The binder, an antibody Fv, covered several strands, a loop and part of a helix on a type II toxin-antitoxin system HicA family toxin from Bacteroidota. This surface mixed basic side chains with hydrophobic ones. All structures and outcomes below were computed, not measured, and remain plausible but untested predictions.

Target: MVRHISNIPLTTFRKFLESKGLKIIRTRGGHEIWSRKDLHRPVVMQSHISPVPEFIVNQILKTIGSNREELGRFMNS

Starting binder: VH: EVQLQQSGAELVKPGASVKLSCTASGFSEDLVFTHWVKQRPEKGLEWIGRIERVRGWTKYDPKFQDKATITADTSSNTAYLQLSSLTSEDTAVYYCAGVDFLSKDYWGQGTTLTVSS VL: DIQMTQSPASLSASVGETVTITCRASGNINDNLAWYQQKQGKSPQLLVYNADTLADGVPSRFSGSGSGTQYSLKINSLQPEDFGSYYCQHSYGSPVTFGGGTKLEIK

Modelled complex:
Amino acid sequence: MVRHISNIPLTTFRKFLESKGLKIIRTRGGHEIWSRKDLHRPVVMQSHISPVPEFIVNQILKTIGSNREELGRFMNS
Amino acid sequence: EVQLQQSGAELVKPGASVKLSCTASGFSEDLVFTHWVKQRPEKGLEWIGRIERVRGWTKYDPKFQDKATITADTSSNTAYLQLSSLTSEDTAVYYCAGVDFLSKDYWGQGTTLTVSS
Amino acid sequence: DIQMTQSPASLSASVGETVTITCRASGNINDNLAWYQQKQGKSPQLLVYNADTLADGVPSRFSGSGSGTQYSLKINSLQPEDFGSYYCQHSYGSPVTFGGGTKLEIK
């Protein structure tokens, strides 16, 4: 089943990033910095904002090579 | 706010090696990646590779895999680009570019390398 | 490897004109595209990242657009300080590659 999903809880999005092979490498200034060995720029989000802002979700999905369809499938599994 | 200072111009002979440096100041601990970029006047910008500051992970363009070695010293906030077996093709300006945790770019002033017999 | 084909290689325009520079990727880069400006004798500076997001401090007369393999940089109402060279760059996987550049000259 494929759904367009919005208003993603921060805890859920962290689990999604882990499922895509990302790890937190640092926390700084209220931000979480995530990376994966193949990336050339960090993935960044605020460590206390939930749901994750939609423009941040979109930018992160682009960076990691994913999309809303994959995110929706993850949330329904 | 992060500033990158690169080492001075180099004039070297073919066959030699050179090690270029890129030192961060200001909020230097905010950097996550340091990239190296080659520019020849008629060839534009070429990505050489990058290093991730904390873990030391490197990635290279295959064209530079046997030419370039990227290292970093976190205690001095300095990244290095070593170029080996120099030829006239290596004559260029070399830039370092830092990417901070907010994904902002910071560029060094460039280092001119001239390989001449 | 994903190659970036940038066009035109050079462009002459007058102050006040609108220009568009294009880049085509040889494969899908998932909007991981940046535009850089480089003035003579200076380092490159970031204008746009993620295809359409302006970097801090960049004037709104710059805009990026596109998706998949086709991307554009538009400069509305050219100003004297806009003349120089422009490069696209993808960062989707390895290697990172730049387009061949566009030299924007005053007519």
């Amino acid at each position: 089943m494929v759904r367009h999903i919005s208003n993603i809880p921060l805890t859920t999005f962290r689990k999604f990033l882990e499922s895509k092979g990302l790890k937190i490498i640092r926390t700084r200034g209220g931000h979480e910095i995530w990376s994966r060995k193949d990336l050339h720029r960090p993935v960044v989000m605020q460590s206390h904002i939930s749901p994750v802002p939609e423009f941040i979700v979109n930018q992160i999905l682009k960076t990691i090579g994913s999309n809303r369809e994959e995110l929706g499938r993850f949330m329904n599994s | 706010e992060v500033q990158l200072q690169q080492s001075g111009a180099e004039l070297v002979k073919p066959g030699a090696s050179v090690k270029l440096s890129c030192t961060a100041s200001g909020f230097s601990e905010d950097l996550v990646f340091t990239h190296w970029v080659k520019q020849r006047p008629e060839k534009g910008l070429e990505w050489i590779g990058r290093i991730e500051r904390v873990r030391g992970w490197t990635k290279y363009d295959p064209k530079f895999q046997d030419k370039a070695t990227i290292t970093a010293d976190t205690s001095s906030n300095t990244a290095y680009l070593q170029l080996s077996s120099l030829t006239s093709e290596d004559t260029a300006v070399y830039y370092c570019a830092g990417v901070d945790f907010l994904s902002k770019d910071y560029w060094g002033q460039g280092t001119t390398l001239t390989v001449s017999s | 490897d994903i190659q970036m084909t940038q066009s035109p290689a050079s462009l002459s325009a007058s102050v006040g004109e609108t220009v568009t520079i294009t880049c085509r990727a040889s494969g899908n880069i998932n909007d991981n595209l940046a535009w850089y400006q480089q003035k003579q004798g200076k380092s490159p500076q970031l204008l746009v990242y993620n295809a359409d997001t302006l970097a801090d401090g960049v004037p709104s007369r710059f805009s990026g657009s596109g998706s998949g393999t086709q991307y554009s940089l538009k400069i509305n109402s050219l100003q004297p300080e806009d003349f120089g060279s422009y490069y696209c760059q993808h960062s989707y996987g390895s290697p990172v590659t730049f387009g061949g550049g566009t030299k924007l000259e005053i007519k």

HC and LC mark the binder's heavy and light chains, each numbered sequentially. Residues without a chain label belong to the target.

The first step, HC glutamate 29 to aspartate with LC asparagine 32 to glutamine, left predicted binding unchanged. HC Asp29 kept a backbone hydrogen bond to Arg26. The longer LC Gln32 bonded to the backbone of Thr63 as well as Lys62, but LC Asn30 lost its bond to Lys62, perhaps offsetting the gain. The starting design remained the running best.

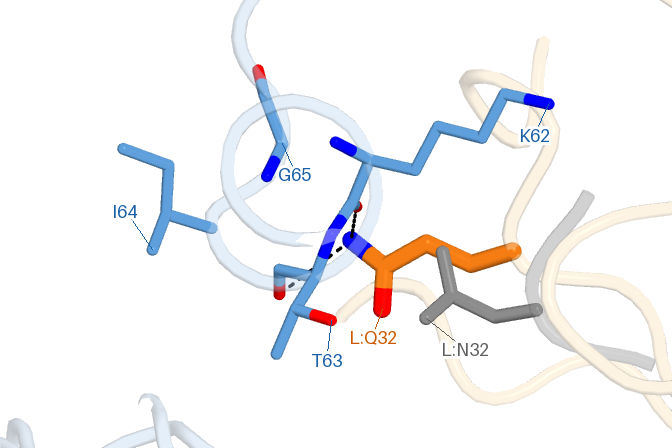
LC asparagine 32 to glutamine is shown near Lys62 and Thr63, with the old side chain gray, the new one orange and target residues blue. The close-ups each come from a single predicted structure, whose polar contacts are dashed; the text goes by what most predictions agree on, which may be fewer bonds.

With HC leucine 31 to isoleucine, LC asparagine 30 to serine and LC aspartate 31 to serine, the design scored level with the running best. HC Ile31 stayed marginal to the interface. The serines gave up a hydrogen bond and a salt bridge to Lys62, while LC Asn50 gained bonds to Gln59 and Lys62, suggesting that contacts along this helix were replaceable.

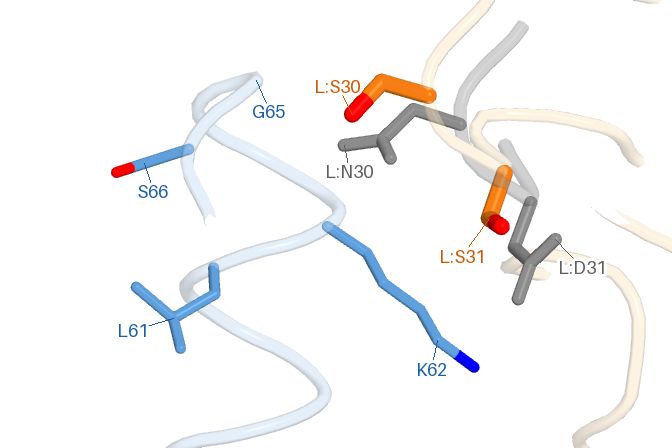
LC asparagine 30 to serine and LC aspartate 31 to serine are shown beside Lys62 and Gly65.

Changing HC arginine 53 to asparagine, HC valine 99 to glutamate and HC phenylalanine 101 to isoleucine did not shift computed binding. A positive charge near Arg26 disappeared, and HC Ile101 traded contact with Arg28 for Val44. HC Glu99 formed a salt bridge to Arg41 as HC Asp105 lost its own, so one acid apparently just replaced another.

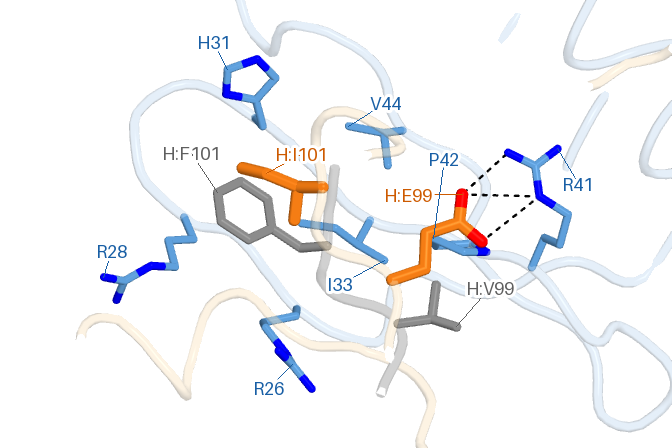
HC phenylalanine 101 to isoleucine and HC valine 99 to glutamate appear with Arg28, Ile33 and Arg41.

LC asparagine 30 to threonine and LC glycine 93 to valine made the design about as likely to bind, by the model. LC Thr30 still bonded to the Lys62 backbone, whereas LC Val93 lost the glycine's backbone bond to His40. Arg41 exchanged heavy-chain partners for light-chain ones.

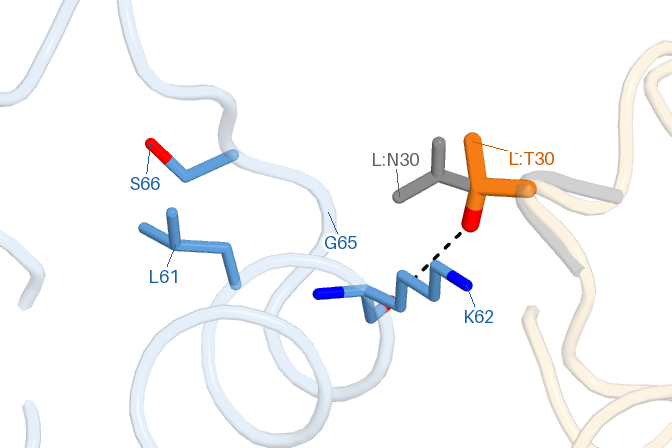
LC asparagine 30 to threonine is drawn near Lys62 and Gly65.

After HC phenylalanine 33 to leucine and LC asparagine 32 to isoleucine, computed binding went down. The aromatic ring had lain across Leu39, His40, Arg41 and Pro42, but leucine reached only His40 and Arg41. LC Ile32 touched Lys62 without the amide needed to bond to its backbone. Either loss could have mattered.

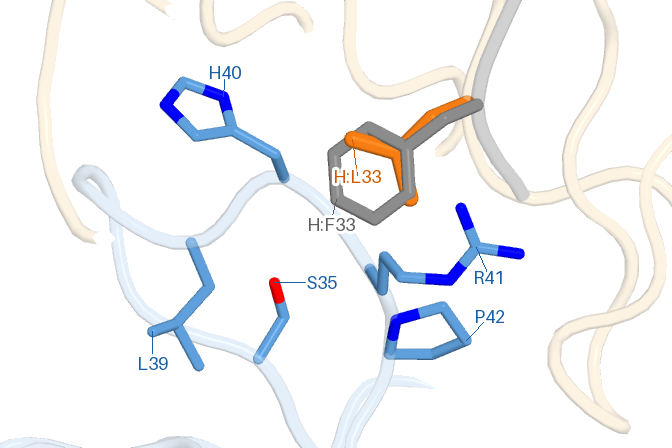
HC phenylalanine 33 to leucine is shown against the loop from Leu39 to Pro42.

The next step, HC serine 103 to asparagine with LC aspartate 31 to glycine, improved predicted binding and became the running best. HC Asn103 kept its backbone bond to Arg41, added hydrogen bonds to Arg41 and the Pro42 backbone, and rested against Pro42. LC Gly31 lost the salt bridge to Lys62, while LC Asn30 and LC Asn50 gained bonds nearby. An amide both donates and accepts hydrogen bonds, which may have suited the loop, though neither edit was tested alone.

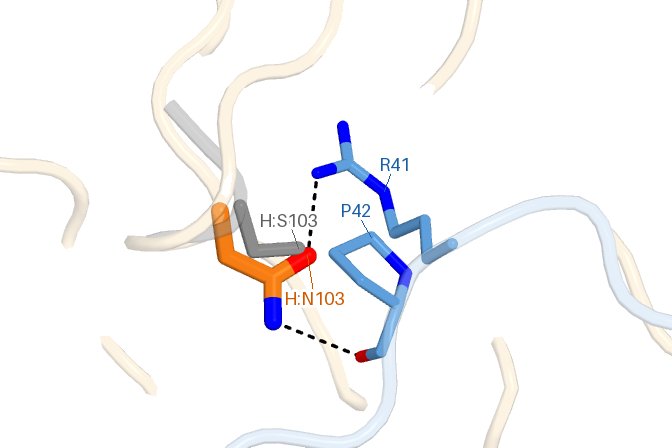
HC serine 103 to asparagine appears beside Arg41 and Pro42.

Together, HC arginine 50 to leucine, HC tryptophan 57 to aspartate and LC asparagine 30 to leucine were predicted to destabilize the complex. HC Leu50 touched His40 but could not replace the arginine's bonds to that residue and the backbone of Lys37 and Leu39. HC Asp57 lost the tryptophan's contact with Lys37, and LC Leu30 lost bonds to the backbone of Leu61, Lys62 and Ser66. Nonpolar side chains probably suited these polar groups poorly.

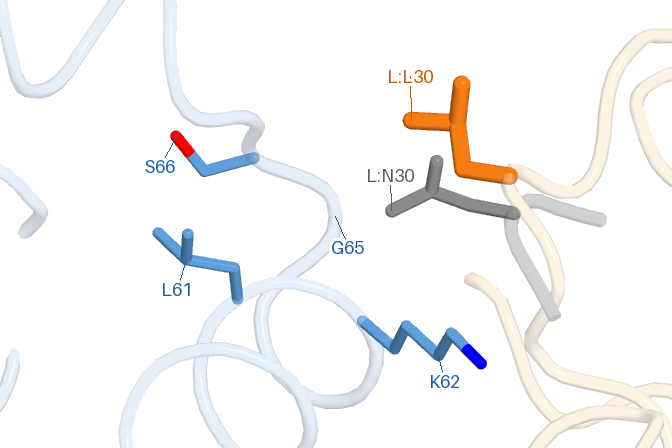
LC asparagine 30 to leucine is shown with Leu61, Lys62, Gly65 and Ser66.

A design carrying HC phenylalanine 33 to serine, HC tryptophan 57 to aspartate and LC tyrosine 49 to histidine scored far below the running best. HC Ser33 only grazed His40, which also lost hydrogen bonds from HC His35 and HC Arg50. HC Asp57 scarcely reached Lys37, and LC His49 lost a faint contact with Gln59. Removing the phenyl ring likely loosened the hold on the whole loop.

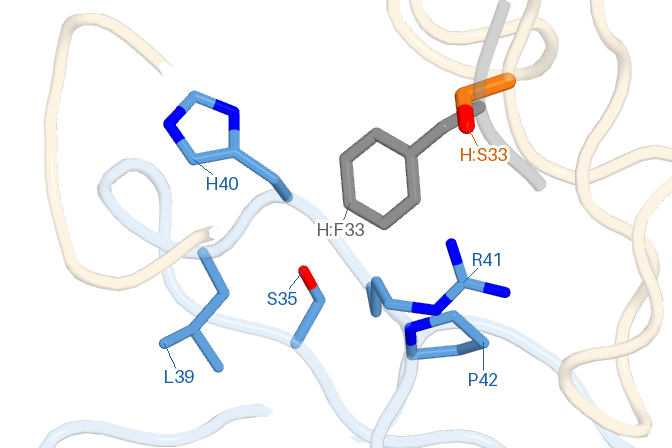
HC phenylalanine 33 to serine is drawn with Leu39, His40, Arg41 and Pro42.

Predicted binding was unchanged by HC leucine 31 to tryptophan and HC glutamate 52 to leucine. HC Trp31 found no lasting partner. HC Leu52 swapped a hydrogen bond to Ser35 for hydrophobic contact with Ile25, seemingly an even trade.

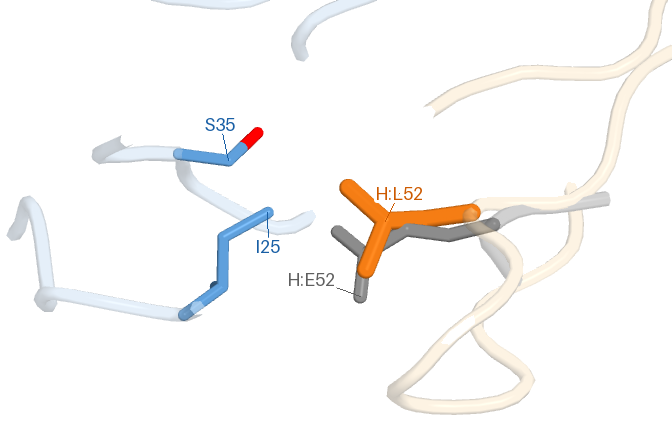
HC glutamate 52 to leucine appears near Ile25 and Ser35.

With HC glutamate 29 to tyrosine, HC phenylalanine 101 to tyrosine and LC asparagine 32 to glycine, computed binding went up, and all three edits entered the running best. Their own contacts did not explain the gain: HC Tyr29 and LC Gly32 lost bonds to Arg26 and Lys62, respectively, and HC Tyr101 stayed against Arg28 and Ile33 but left His31. The benefit may have been indirect, since HC Asp30 gained a salt bridge to Arg26, HC Val54 met Ile25 and HC Trp57 met Ser35.

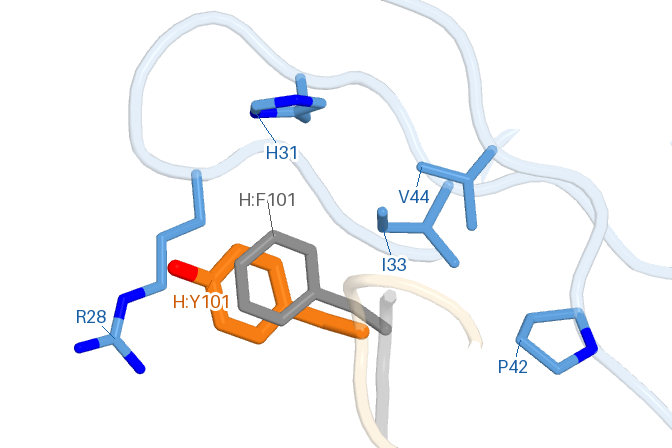
HC phenylalanine 101 to tyrosine is shown among Arg28, His31 and Ile33.

HC glutamate 52 to phenylalanine, paired with LC valine 96 to leucine, sharply reduced predicted binding. HC Phe52 pressed against Ile25 and Ser35, which the glutamate had only brushed, while LC Leu96 stayed on His40. HC Arg55 lost Ile25, and HC Asp30 lost its salt bridge to Arg28, so the bulky ring may have displaced useful contacts.

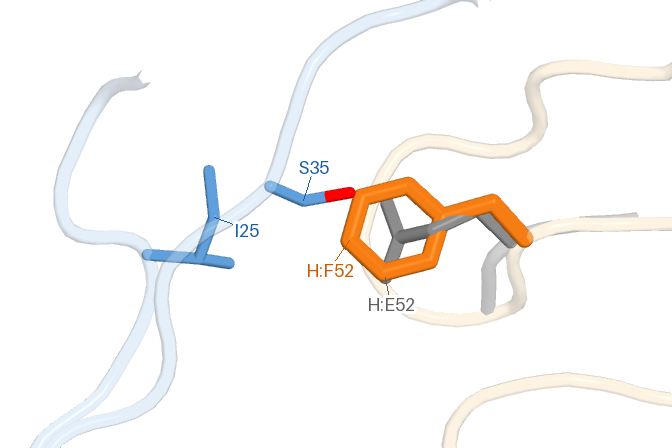
HC glutamate 52 to phenylalanine is drawn beside Ile25 and Ser35.

The step combining HC serine 28 to valine, HC valine 99 to isoleucine and LC valine 96 to leucine scored about the same as the running best. HC Val28 stayed off the target, HC Ile99 reached Arg41 as well as Pro42, and LC Leu96 again touched His40. This tolerance of LC Leu96 pointed to HC Phe52 as the likelier cause of the preceding drop.

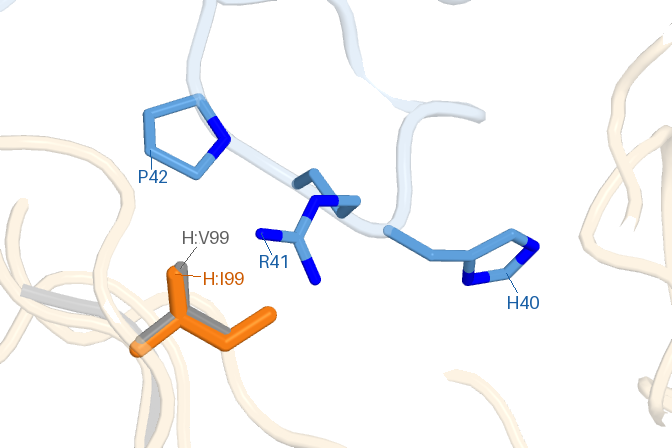
HC valine 99 to isoleucine appears with His40, Arg41 and Pro42.

Changing HC phenylalanine 33 to valine and LC threonine 53 to leucine made the design much less likely to bind, by the model. HC Val33 retained only His40, probably being too short to span the loop. LC Leu53 made closer contact with Gln59, but LC Asn50 lost its bonds to Gln59 and Thr63.

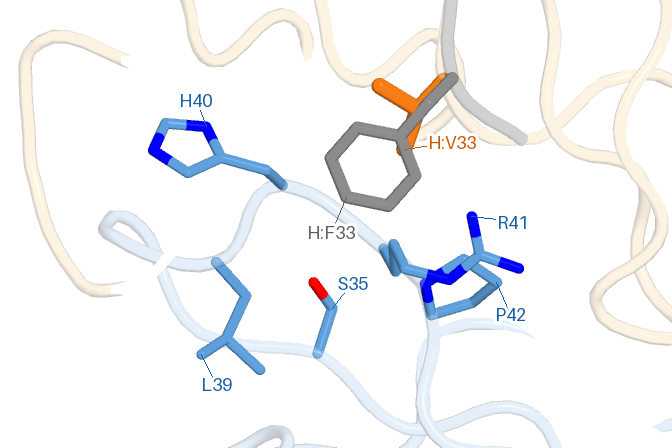
HC phenylalanine 33 to valine is shown facing Leu39 through Pro42.

Under HC glutamate 52 to phenylalanine, HC arginine 55 to lysine and LC valine 96 to leucine, computed binding went down steeply. HC Phe52 again lay against Ile25 and Ser35, and LC Leu96 against His40. HC Lys55 lost the arginine's bond to the Ile24 backbone and most of its contact with Ile25. A smaller neighbor evidently did not make the ring acceptable.

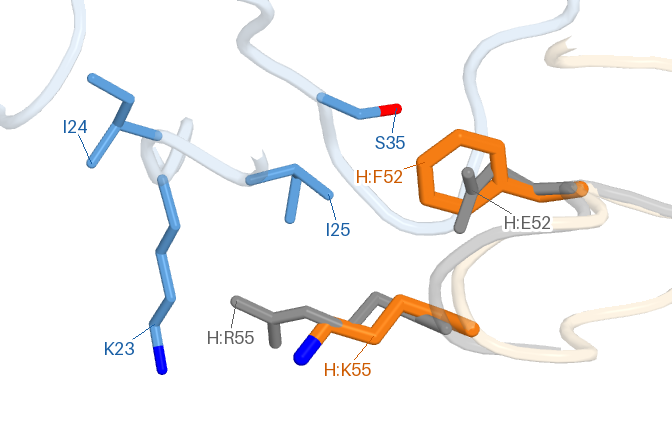
HC glutamate 52 to phenylalanine and HC arginine 55 to lysine appear near Ile24, Ile25 and Ser35.

Returning HC asparagine 103 to serine while changing HC aspartate 105 to glutamate reduced predicted binding. The contacts gave no clear reason, as the hydrogen bonds and salt bridge to Arg41 persisted. Farther away, LC Asn50 lost a bond to Thr63 and gained one to Gln59.

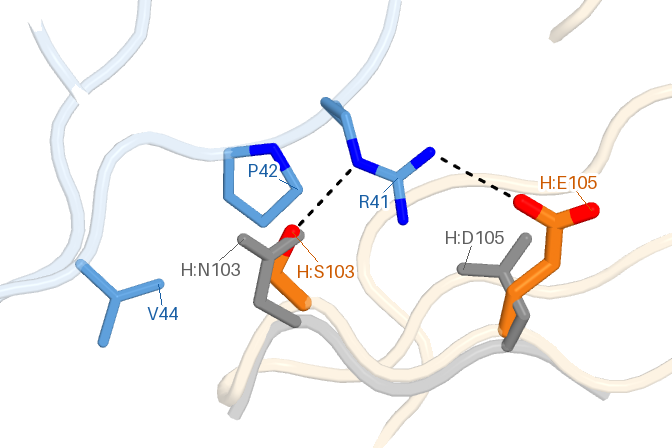
HC asparagine 103 to serine and HC aspartate 105 to glutamate are drawn with Arg41 and Pro42.

After HC valine 99 to isoleucine and HC tyrosine 101 to glutamine, computed binding held steady. HC Ile99 again added contact with Arg41. HC Gln101 kept Ile33 but left Arg28 to bond with Arg26, which lost its salt bridge to HC Asp30. An aromatic ring thus seemed optional at HC 101.

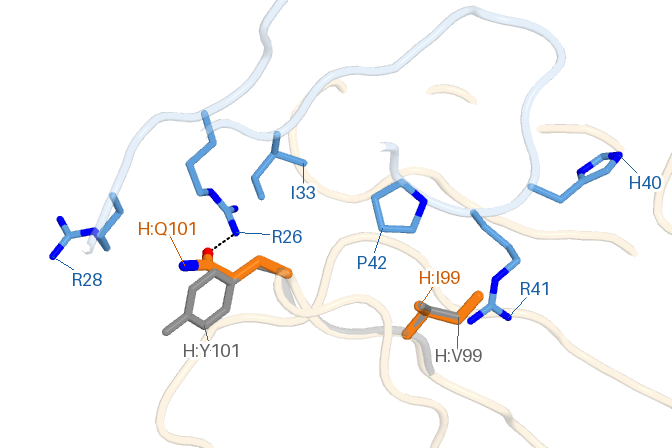
HC tyrosine 101 to glutamine and HC valine 99 to isoleucine are shown with Arg26, Ile33 and Arg41.

HC phenylalanine 33 to tyrosine and HC valine 99 to proline were predicted to destabilize the complex strongly. HC Tyr33 kept the loop contacts and added a hydrogen bond to Ser35. HC Pro99 touched Arg41 instead of Pro42, and other heavy-chain contacts with Pro42 and Arg28 disappeared. Proline may have distorted CDR-H3, or the added hydroxyl may have fitted poorly; the two effects could not be separated.

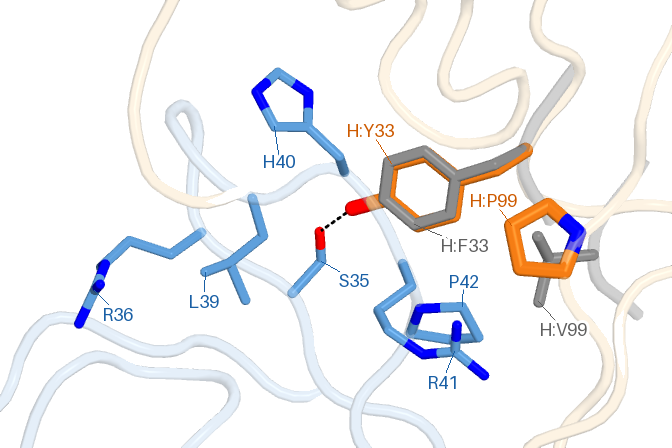
HC phenylalanine 33 to tyrosine and HC valine 99 to proline appear with Ser35 and Leu39 through Pro42.

The best design overall came from the tenth step and scored above the start, with a confidently predicted interface. It carried HC glutamate 29 to tyrosine, HC phenylalanine 101 to tyrosine, HC serine 103 to asparagine, LC aspartate 31 to glycine and LC asparagine 32 to glycine.

Final binder: VH: EVQLQQSGAELVKPGASVKLSCTASGFSYDLVFTHWVKQRPEKGLEWIGRIERVRGWTKYDPKFQDKATITADTSSNTAYLQLSSLTSEDTAVYYCAGVDYLNKDYWGQGTTLTVSS VL: DIQMTQSPASLSASVGETVTITCRASGNINGGLAWYQQKQGKSPQLLVYNADTLADGVPSRFSGSGSGTQYSLKINSLQPEDFGSYYCQHSYGSPVTFGGGTKLEIK

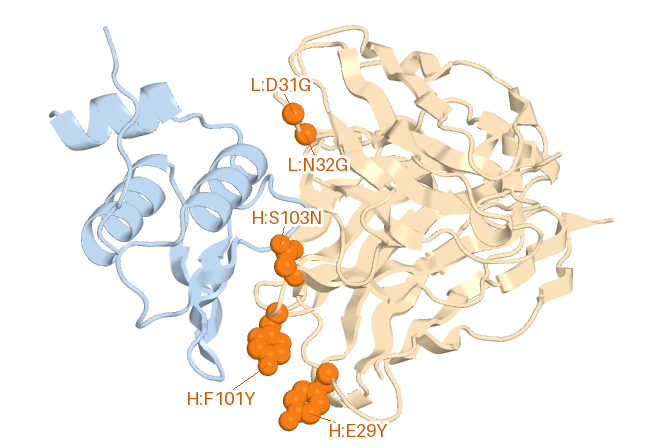
The final complex is shown with the target pale blue, the binder pale orange and side chains that differ from the start as orange spheres.

The predictions favored a binder that enclosed the loop from Leu39 to Pro42. HC Phe33 lay across it, HC His35, HC Arg50 and LC Gly93 supplied hydrogen bonds, and HC Trp47 and LC Val96 flanked His40. They also favored an amide and a short acid at Arg41 (HC Asn103 and HC Asp105) and an acid facing Arg26 and Arg28 (HC Asp30). HC 101 accepted varied side chains that reached Ile33, and glycines sufficed at LC 31 and LC 32 while polar LC Asn50 and LC Asp52 held the helix. Although the evidence came from combined edits, the predictions argued against shrinking HC Phe33, placing phenylalanine at HC 52, pairing HC Tyr33 with HC Pro99, or giving up the polar bonds of HC Arg50 and the broad ring of HC Trp57.